User: A phenylalanine sits on a helix of my target, a bacterial universal stress protein, with histidines close by. How does this antibody Fv meet that surface?

Target: MKLLVAVDLSDSTEIIVKKVEEIAKPLSAKVWIIHNAVPEPDVLEFKADPQAAREALAKKFHQEHRQIQEIAERMRTAGLDTTALLVHGPTVETILEEVEKLEVDMIVVGTHGRSAVYQLIMGSVSEGILHKSQCPVLVIPTRDAC

Starting binder: VH: QVQLVQSGAEVKKPGSSVKVSCKASGGSFSSYSFSWVRQAPGQGLEWMGSIDAQSGTTNYAQKFQGRVTITADESTSTAYMELSSLRSEDTAVYYCARGVDWILAHWGQGTLVTVSS VL: DIQMTQSPSSVSASVGDRVTITCRASQGISIVLNWYQQKPGKAPKLLIYAADILYSGVPSRFSGSGSGTDFTLTISSLQPEDFATYYCQQGYSKPTFGQGTKVEIK

The two are predicted to dock like this:
């Protein structure tokens, strides 16, 4: 069984990863942890120093790559076959491309992203995946982390 | 299901122009940059230029400045490269590639352009 | 323009060998470097971006390292399907490619 777990590297990531560890072990699942490194608007909006902007973006990719690799290594130490993926592009579309490419059986998402807005039930990425996914989606509540 | 499908092979005379198309399927067209890279027979890869599909901003290799024009049409999800004043040295396979800025993640199948009299 | 120089121009190796390809930039490019694989008659495929980040679907036997001017692509255990030409490409300024390194099986 193949699981693809979408994370945004926020505080809610730990909740999602812990739940996936509980679920993946009984299923003997192979796990991919995926994060989409979306460019910051300030880095991209002015081309006054495009070399500096590209360097900043590459360093951001490197920082986030290091973070997701650390998560994957902890899951591997816990006995799970885990692969970390850092991707870039439109988030919902890029995640769904990986689901098809890897022949994933189930997608795992949280209810909220980096910005917790109490009047929203679902983050926009999770909602987009739910509407467009061709495979089962497991949604993990993240708003009650205590 | 990212697919970049390029127009078919062309045979051109010296001094003419060629316009190669690259139709993108899957994903948001305007979220990406489109680059054109050519490869002469038995040679390496040569970047020609790029377009940011959102802003329409182009960037060209100095070697091709004044001869190459790169455009993008969001309504048809198609990028174009036009190379003018063709010479026999322009005989090559022309690739389009899509990605985020400098990262050429997906490539078309290539279009052979042969320049001969 | 930033010149990218690859070494060696070709390498002959056996299945299971460790293969190392180097790429040198004519000026500092930070970590803004990609690696591509191209098989005869096929389009290039992205292997590694930002010097050391493995692209999705690329086998873990491929790895990258380096920053500044000196970069390395490593294949830890060469497989029959790894016959190809490998290119580095800087994206710090106007993109330029290295001249390529052909990997052949002995």
């Amino acid at each position: 069984m193949k699981l693809l777990v979408a994370v945004d590297l926020s505080d809610s990531t730990e909740i999602i990863v812990k739940k996936v560890e509980e679920i993946a072990k009984p299923l003997s699942a192979k796990v991919w942890i995926i994060h989409n490194a979306v460019p910051e608007p300030d880095v991209l909006e002015f081309k006054a120093d495009p070399q500096a902007a590209r360097e900043a973006l590459a360093k951001k990719f490197h920082q986030e790559h290091r973070q997701i690799q650390e998560i994957a290594e902890r899951m591997r130490t816990a006995g799970l076959d885990t692969t970390a993926l850092l991707v870039h592009g439109p988030t919902v579309e890029t995640i769904l491309e990986e689901v098809e490419k890897l022949e994933v059986d189930m997608i795992v998402v949280g209810t909220h992203g980096r910005s917790a807005v109490y009047q929203l039930i679902m983050g926009s990425v999770s909602e987009g995946i739910l509407h467009k996914s061709q495979c089962p989606v497991l949604v993990i509540p993240t708003r009650d982390a205590c | 299901q990212v697919q970049l499908v390029q127009s078919g092979a062309e045979v051109k005379k010296p001094g003419s122009s060629v316009k190669v198309s690259c139709k993108a399927s899957g994903g948001s067209f305007s979220s990406y940059s489109f680059s054109w890279v050519r490869q002469a027979p038995g040679q390496g890869l040569e970047w020609m230029g790029s377009i940011d599909a959102q802003s329409g901003t182009t960037n060209y290799a100095q070697k091709f400045q004044g001869r190459v024009t790169i455009t993008a049409d969001e309504s048809t999800s198609t990028a174009y490269m036009e190379l003018s004043s063709l010479r026999s040295e322009d005989t090559a396979v022309y690739y389009c590639a899509r990605g985020v800025d400098w990262i050429l993640a997906h490539w078309g199948q290539g279009t052979l352009v042969t320049v001969s009299s | 323009d930033i010149q990218m120089t690859q070494s060696p121009s070709s390498v002959s190796a056996s299945v299971g060998d460790r293969v190392t390809i180097t790429c040198r930039a004519s000026q500092g490019i930070s970590i803004v470097l990609n690696w591509y694989q191209q098989k005869p008659g096929k389009a290039p495929k992205l292997l590694i971006y930002a010097a050391d980040i493995l692209y999705s679907g690329v086998p873990s036997r491929f790895s990258g390292s380096g920053s500044g001017t000196d970069f390395t692509l490593t294949i830890s255990s060469l497989q029959p399907e790894d016959f190809a030409t490998y290119y580095c490409q800087q994206g710090y300024s106007k993109p330029t490619f290295g001249q390529g390194t052909k990997v052949e099986i002995k």

Expert: Every structure and outcome here is a computed view of the interface, and none is a laboratory measurement. Numbering runs sequentially along each chain; H: and L: mark the binder's heavy and light chains, and target residues have no prefix.

That phenylalanine, Phe61, meets H:Ile103, L:Tyr49 and L:Ile53. Nearby, H:Trp102 lies along the helix and H:Asp101 forms a salt bridge with Arg54, while the first heavy-chain loop rests against Pro90.

User: Does L:Val32 to Thr with L:Tyr49 to Ser weaken binding, as my colleague thinks?

Expert: Yes, predicted binding is far poorer. L:Tyr49 lies against Phe61 and His88 and hydrogen-bonds to the Leu86 backbone, while L:Val32 grazes Arg54, Glu55 and Ala58. The variant cannot be placed reliably. Serine probably lacks the reach to replace the ring, but either mutation could be responsible.

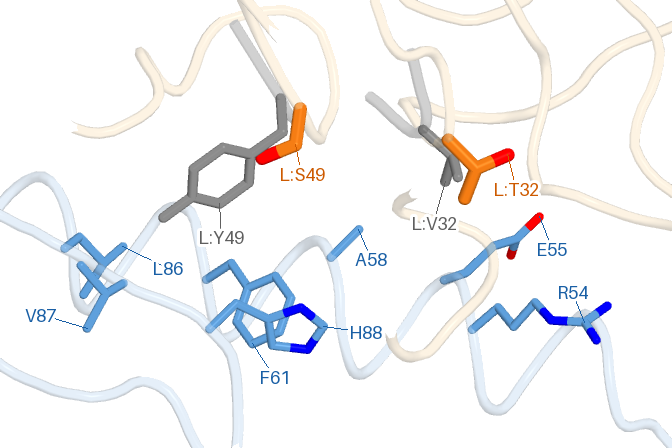
L:Tyr49 to Ser and L:Val32 to Thr near Glu55, Phe61 and His88, with old side chains gray, new ones orange and target residues blue. Dashes in these pictures mark polar contacts in a single prediction; only those that persist from model to model count as bonds in the text.

User: How does L:Tyr49 to Arg with L:Tyr55 to Gly compare with the running best?

Expert: It falls far short in predicted affinity, with no dependable binding pose. Arginine puts a flexible, charged chain where a ring meets Phe61 and His88, plausibly a poor exchange. L:Tyr55 only brushes Lys101, though glycine there might loosen its loop.

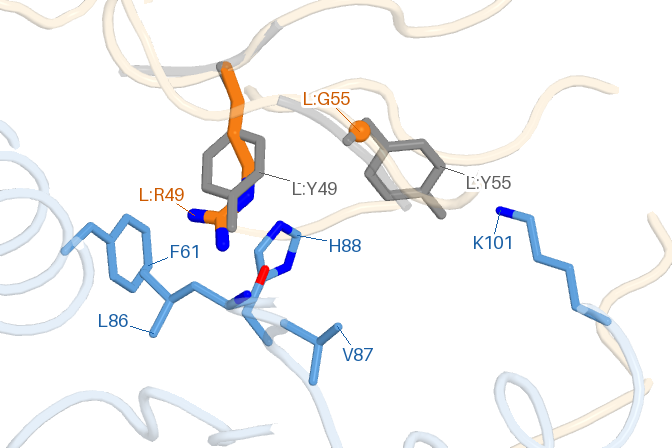
L:Tyr49 to Arg and L:Tyr55 to Gly, overlaid on the earlier pose, with Phe61, His88 and Lys101.

User: Does L:Ser30 to Asn with L:Ile31 to Asp give better affinity?

Expert: No, much poorer predicted affinity. L:Ser30 hydrogen-bonds to Glu55, and L:Ile31 nestles against Ala58, Lys59 and His62. The variant's position is uncertain, but aspartate would replace a nonpolar contact with a negative charge near Glu55, which may contribute.

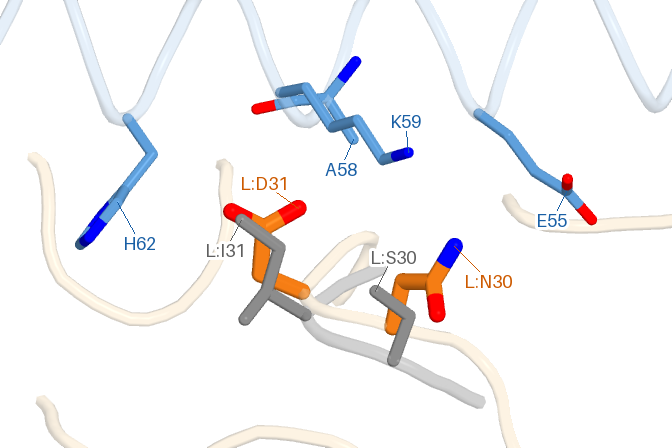
L:Ile31 to Asp and L:Ser30 to Asn beside Glu55, Ala58, Lys59 and His62.

User: My colleague expects H:Tyr32 to Leu with L:Val32 to Gln to bind more poorly. Is that so?

Expert: Yes, by a wide margin in the prediction, and no convincing complex emerges. Leucine removes the ring resting on Pro90, while glutamine puts a longer, polar side chain beside the target helix. Their effects cannot be separated.

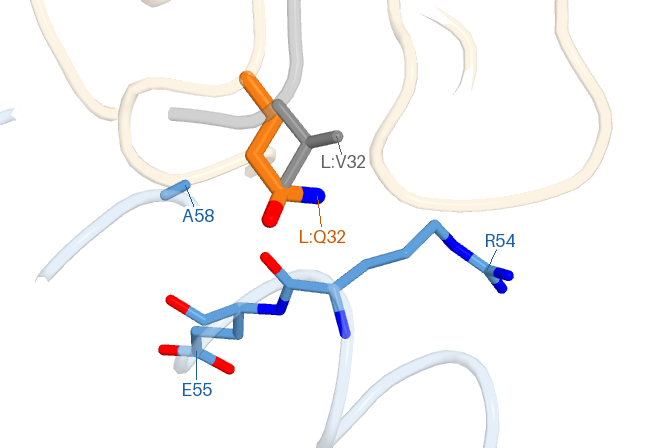
L:Val32 to Gln beside Arg54, Glu55 and Ala58.

User: How does L:Val32 to Ser alone compare?

Expert: It is predicted to fall far below the running best, again without a trustworthy pose. Valine's faint contacts with Arg54, Glu55 and Ala58 do not explain so large a loss. Threonine, glutamine and serine are all more polar, so valine may support the surrounding loops through nonpolar packing.

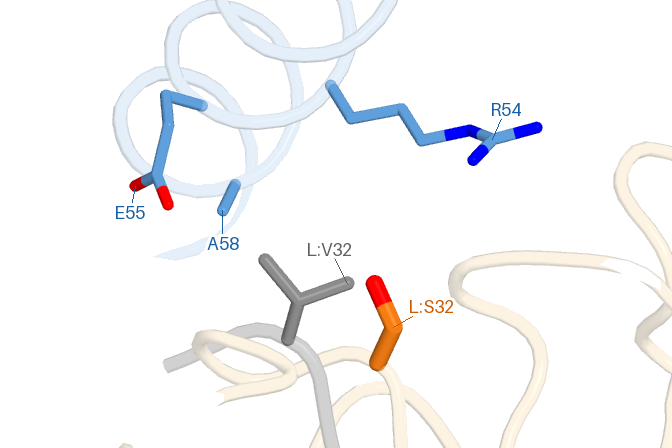
L:Val32 to Ser beside Arg54, Glu55 and Ala58.

User: Does H:Trp102 to Asn improve affinity?

Expert: No, computed affinity is poorer. Tryptophan spreads over Arg54, Leu57 and Ala58, whereas asparagine scarcely reaches Arg54. H:Asp101 also loses its salt bridge, although it gains contact with Leu57 and the L:Ala50 backbone bonds to His62. The broad ring probably covers the helix and helps position Arg54.

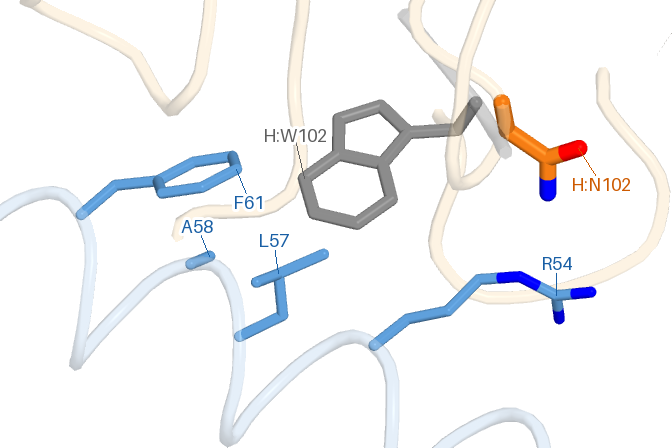
H:Trp102 to Asn with Arg54, Leu57, Ala58 and Phe61.

User: Is H:Ile103 to Leu a step down, as my colleague suspects?

Expert: Yes, it is predicted to bind more weakly. Isoleucine touches Phe61 and His88; leucine keeps only His88. H:Val100 also loses His88, and new contacts elsewhere, including L:Tyr55 with His88, do not compensate. These side chains are the same size, so the position of the branch seems to matter.

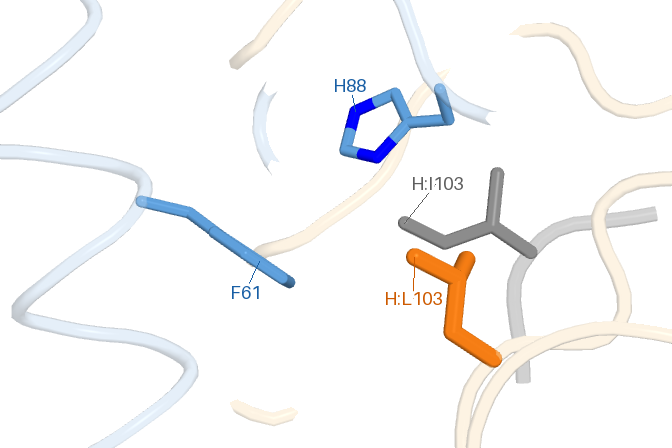
H:Ile103 to Leu with Phe61 and His88.

User: Where does H:Asp52 to Arg with L:Tyr92 to Phe stand against the running best?

Expert: It outperforms it in predicted affinity and becomes the running best. H:Asp52 has no lasting target contact, while arginine just reaches Pro41, Asp42, Leu44 and Glu45. L:Phe92 stays against Gln51 but lacks the earlier backbone hydrogen bond to Arg54, and H:Ser28 gains a hydrogen bond to Glu93. A positive charge plausibly suits that acidic target loop, though neither mutation is tested alone.

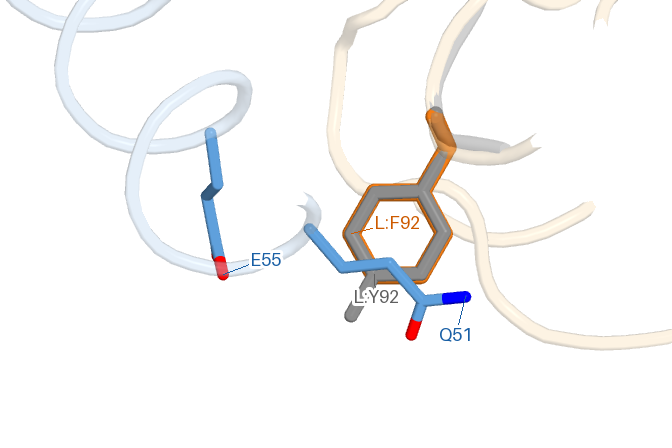
L:Tyr92 to Phe with Gln51 and Glu55.

User: Does L:Ile53 to Ser strengthen binding?

Expert: No, modelled binding is far weaker. Isoleucine spans Phe61, His62 and His65, but serine meets only His65. Despite some new packing elsewhere, H:Ile103 loses His88 and H:Ser28 loses its bonds to Glu93. This helix face appears to need nonpolar bulk.

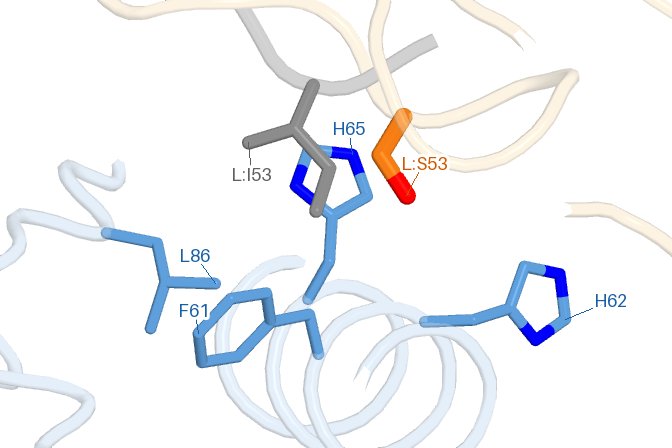
L:Ile53 to Ser with Phe61, His62, His65 and Leu86.

User: My colleague thinks H:Ala105 to Ser lowers affinity. Do you agree?

Expert: No, it is predicted to bind more strongly, and it is carried forward. Neither residue keeps contact with the target, but neighbouring H:His106 gains a hydrogen bond to Glu97. The benefit may be indirect, through the shape of the third heavy-chain loop.

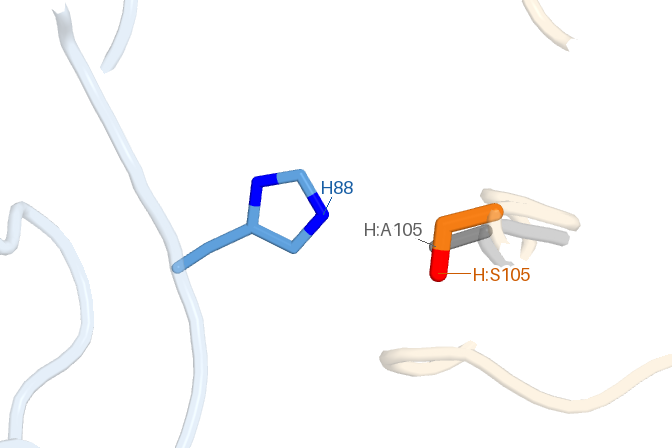
H:Ala105 to Ser with His88.

User: How does a variant combining H:Val100 to Tyr, L:Tyr49 to Gln, L:Ile53 to Gln and L:Ser56 to Val compare?

Expert: Its predicted affinity falls far short. H:Tyr100 keeps His88 and adds Gly89, Pro90 and a bond to the Pro39 backbone, while H:Arg52 pairs with Asp42. However, both glutamines lose Phe61, L:Val56 gives up serine's hydrogen bonds to Glu98 and Lys101, and H:His106 loses Glu97. Uncovering Phe61 and breaking those bonds probably outweighs the gains.

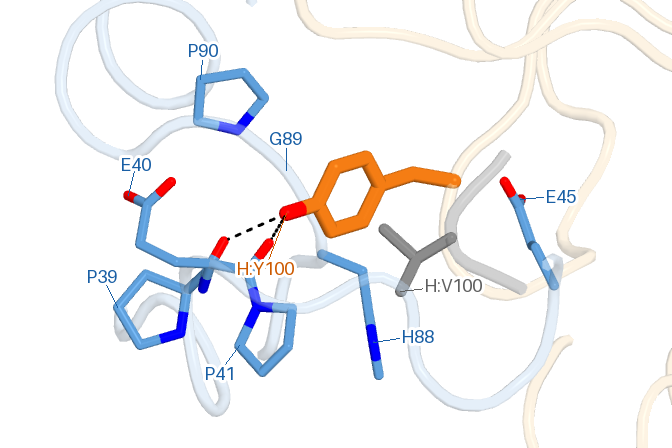
H:Val100 to Tyr with Pro39, His88, Gly89 and Pro90.

User: Does H:Tyr32 to Val with H:His106 to Gly raise affinity?

Expert: No, expected affinity drops sharply. In the running best, H:Tyr32 rests on Pro90 and hydrogen-bonds to Glu93, and H:His106 bonds to Glu97. Neither replacement holds a target contact, presumably because both are too short. Bonds from H:Ser28 to Glu93 and from the L:Ser56 side chain to Lys101 also disappear.

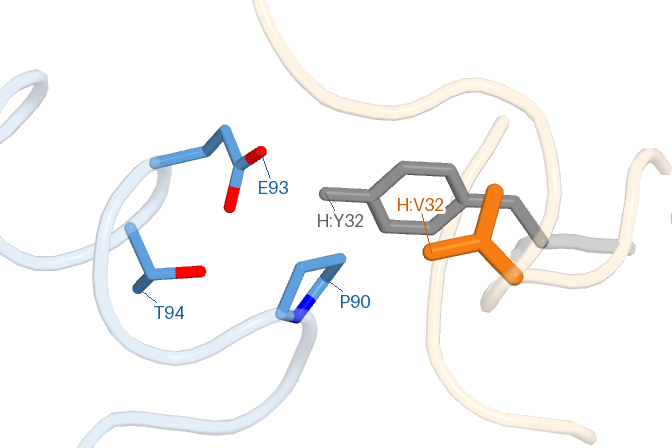
H:Tyr32 to Val with Pro90, Glu93 and Thr94.

User: Is my colleague correct that H:Gly27 to Lys with L:Phe92 to Tyr binds less well?

Expert: No, predicted binding is comparable, and the running best stays. Lysine, like glycine, only skims Glu93, and either ring lies against Gln51. H:Tyr32 loses its bond to Glu93 while new packing appears at Pro90 and Leu44. The added charge and hydroxyl seem to find no firm partner.

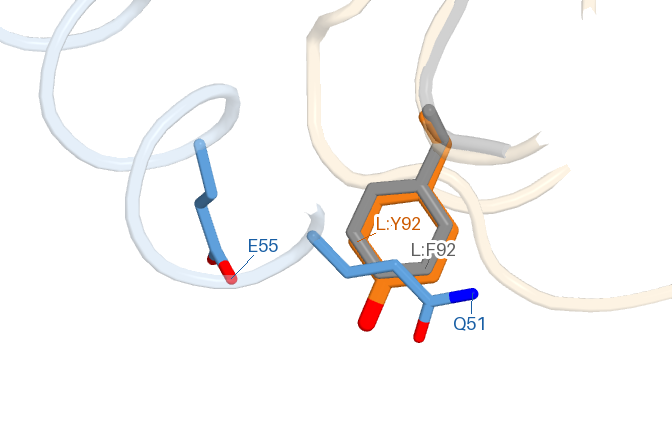
L:Phe92 to Tyr with Gln51 and Glu55.

User: How does H:Ile103 to Arg with L:Phe92 to Leu measure up?

Expert: It is predicted to fall short. Arginine retains Phe61 and His88 and adds a hydrogen bond to His88; leucine keeps Gln51 and adds Glu55 and a backbone bond to Arg54. Yet H:Asp101 loses its salt bridge with Arg54, and H:Trp102 loses Leu57. The new arginine may disturb its loop, but its effect is not isolated.

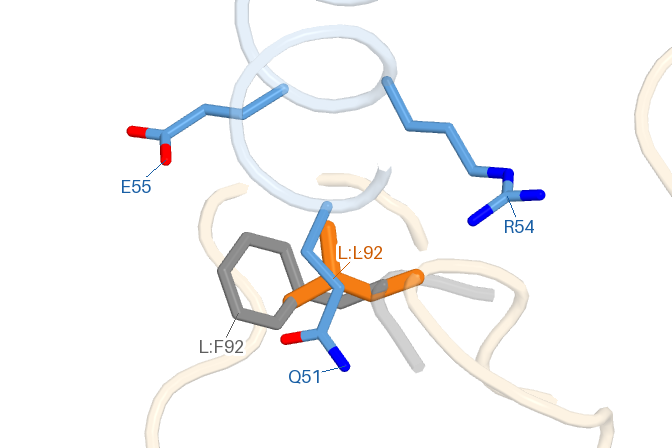
L:Phe92 to Leu with Gln51, Arg54 and Glu55.

User: Do H:Ser31 to Trp, H:Ser55 to Arg, L:Gly91 to Ile and L:Phe92 to Leu together give better affinity?

Expert: Yes, better predicted affinity, making this the running best. Where H:Ser31 meets only Pro90, tryptophan also covers Val38, Glu40, Pro41 and Gly89. H:Arg55, unlike the serine, reaches the target, forming a salt bridge with Glu45 and leaning on Phe46. L:Ile91, like glycine, merely grazes Arg54, and L:Leu92 keeps Gln51, while H:Trp102 loses Leu57 and Ala58. A broad ring suits prolines and arginine suits an acidic loop, so these are plausible contributors, though the gain belongs to the whole set.

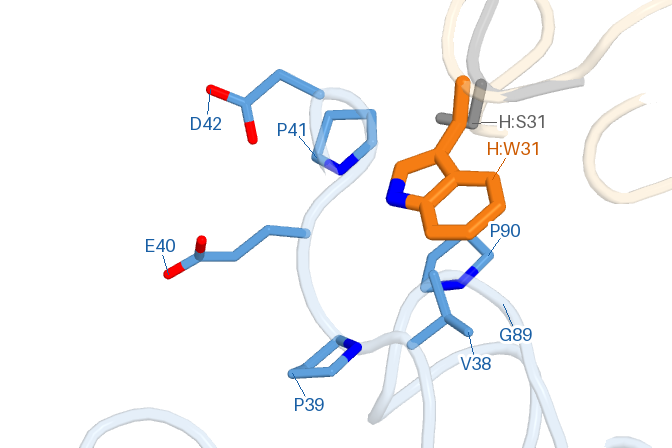
H:Ser31 to Trp with Val38, Glu40, Pro41, Gly89 and Pro90.

User: Would H:Ser28 to Val, L:Ser30 to Glu, L:Ala50 to Gly and L:Tyr55 to Phe together weaken binding, as my colleague believes?

Expert: Yes, greatly, according to the prediction. H:Val28 touches Pro90 and Glu93 but loses serine's hydrogen bond. L:Glu30 trades a bond to Glu55 for a like charge beside it. L:Gly50 loses alanine's contact with Phe61 and backbone bond to His62, and L:Phe55 no longer brushes Lys101. The salt bridge from H:Arg52 to Glu45 also goes. Repulsion and lost contacts may both contribute.

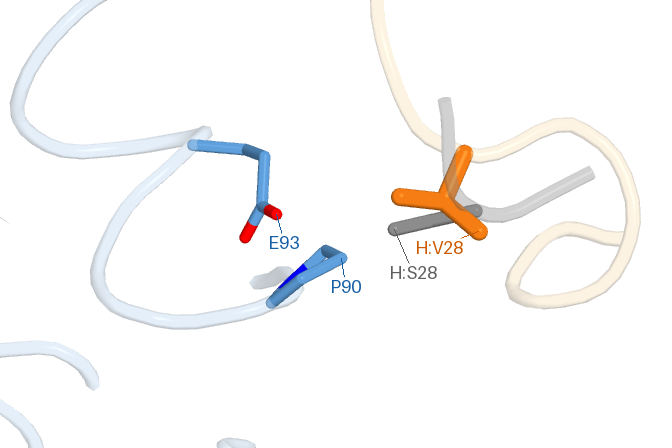
H:Ser28 to Val with Pro90 and Glu93.

User: Does H:Gly27 to Arg improve on the running best?

Expert: No, computed affinity is about equal, so glycine stays. Glycine lightly touches Glu93, while arginine ends up near the positive Lys132 and forms no salt bridge. As with lysine, a positive charge seems to offer little here.

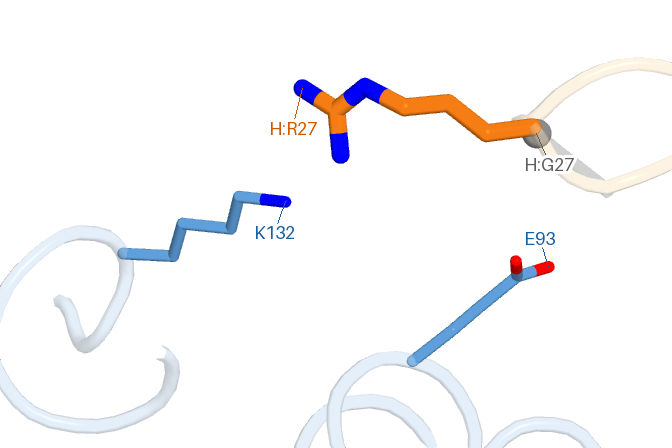
H:Gly27 to Arg with Glu93 and Lys132.

User: Which design comes out best overall?

Expert: The one carrying H:Ser31 to Trp, H:Asp52 to Arg, H:Ser55 to Arg, H:Ala105 to Ser, L:Gly91 to Ile and L:Tyr92 to Leu. It is predicted to bind far better than the start, with a confidently modelled interface.

Its sequence: VH: QVQLVQSGAEVKKPGSSVKVSCKASGGSFSWYSFSWVRQAPGQGLEWMGSIRAQRGTTNYAQKFQGRVTITADESTSTAYMELSSLRSEDTAVYYCARGVDWILSHWGQGTLVTVSS VL: DIQMTQSPSSVSASVGDRVTITCRASQGISIVLNWYQQKPGKAPKLLIYAADILYSGVPSRFSGSGSGTDFTLTISSLQPEDFATYYCQQILSKPTFGQGTKVEIK

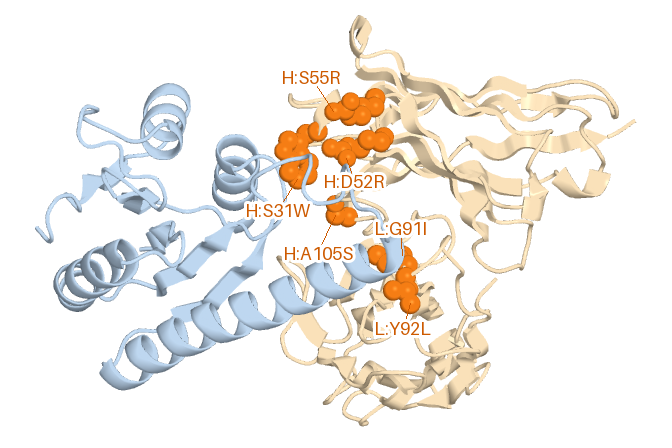
The whole final complex, with the target pale blue, the binder pale orange and side chains that differ from the start as orange spheres.

User: What does this target want from a binder?

Expert: The predictions favor nonpolar cover around Phe61 and His88: an aromatic ring at L:Tyr49 and branched side chains at L:Ile53 and H:Ile103. Along the helix, they favor nonpolar L:Ile31 and L:Val32, the broad ring of H:Trp102, and acidic H:Asp101 paired with Arg54.

Around that centre, they favor hydrogen-bond donors facing glutamates: L:Ser30 for Glu55, H:Ser28 for Glu93, L:Ser56 for Glu98, and H:His106, apparently helped by H:Ser105, for Glu97. Rings at H:Trp31 and H:Tyr32 suit the surface around Pro90, and H:Arg52 and H:Arg55 complement Glu45, though much of this evidence comes from combined mutations.

They argue against shrinking the central side chains or making them polar, placing acidic residues near Glu55, and assuming that a similar side chain or a light contact makes a mutation safe.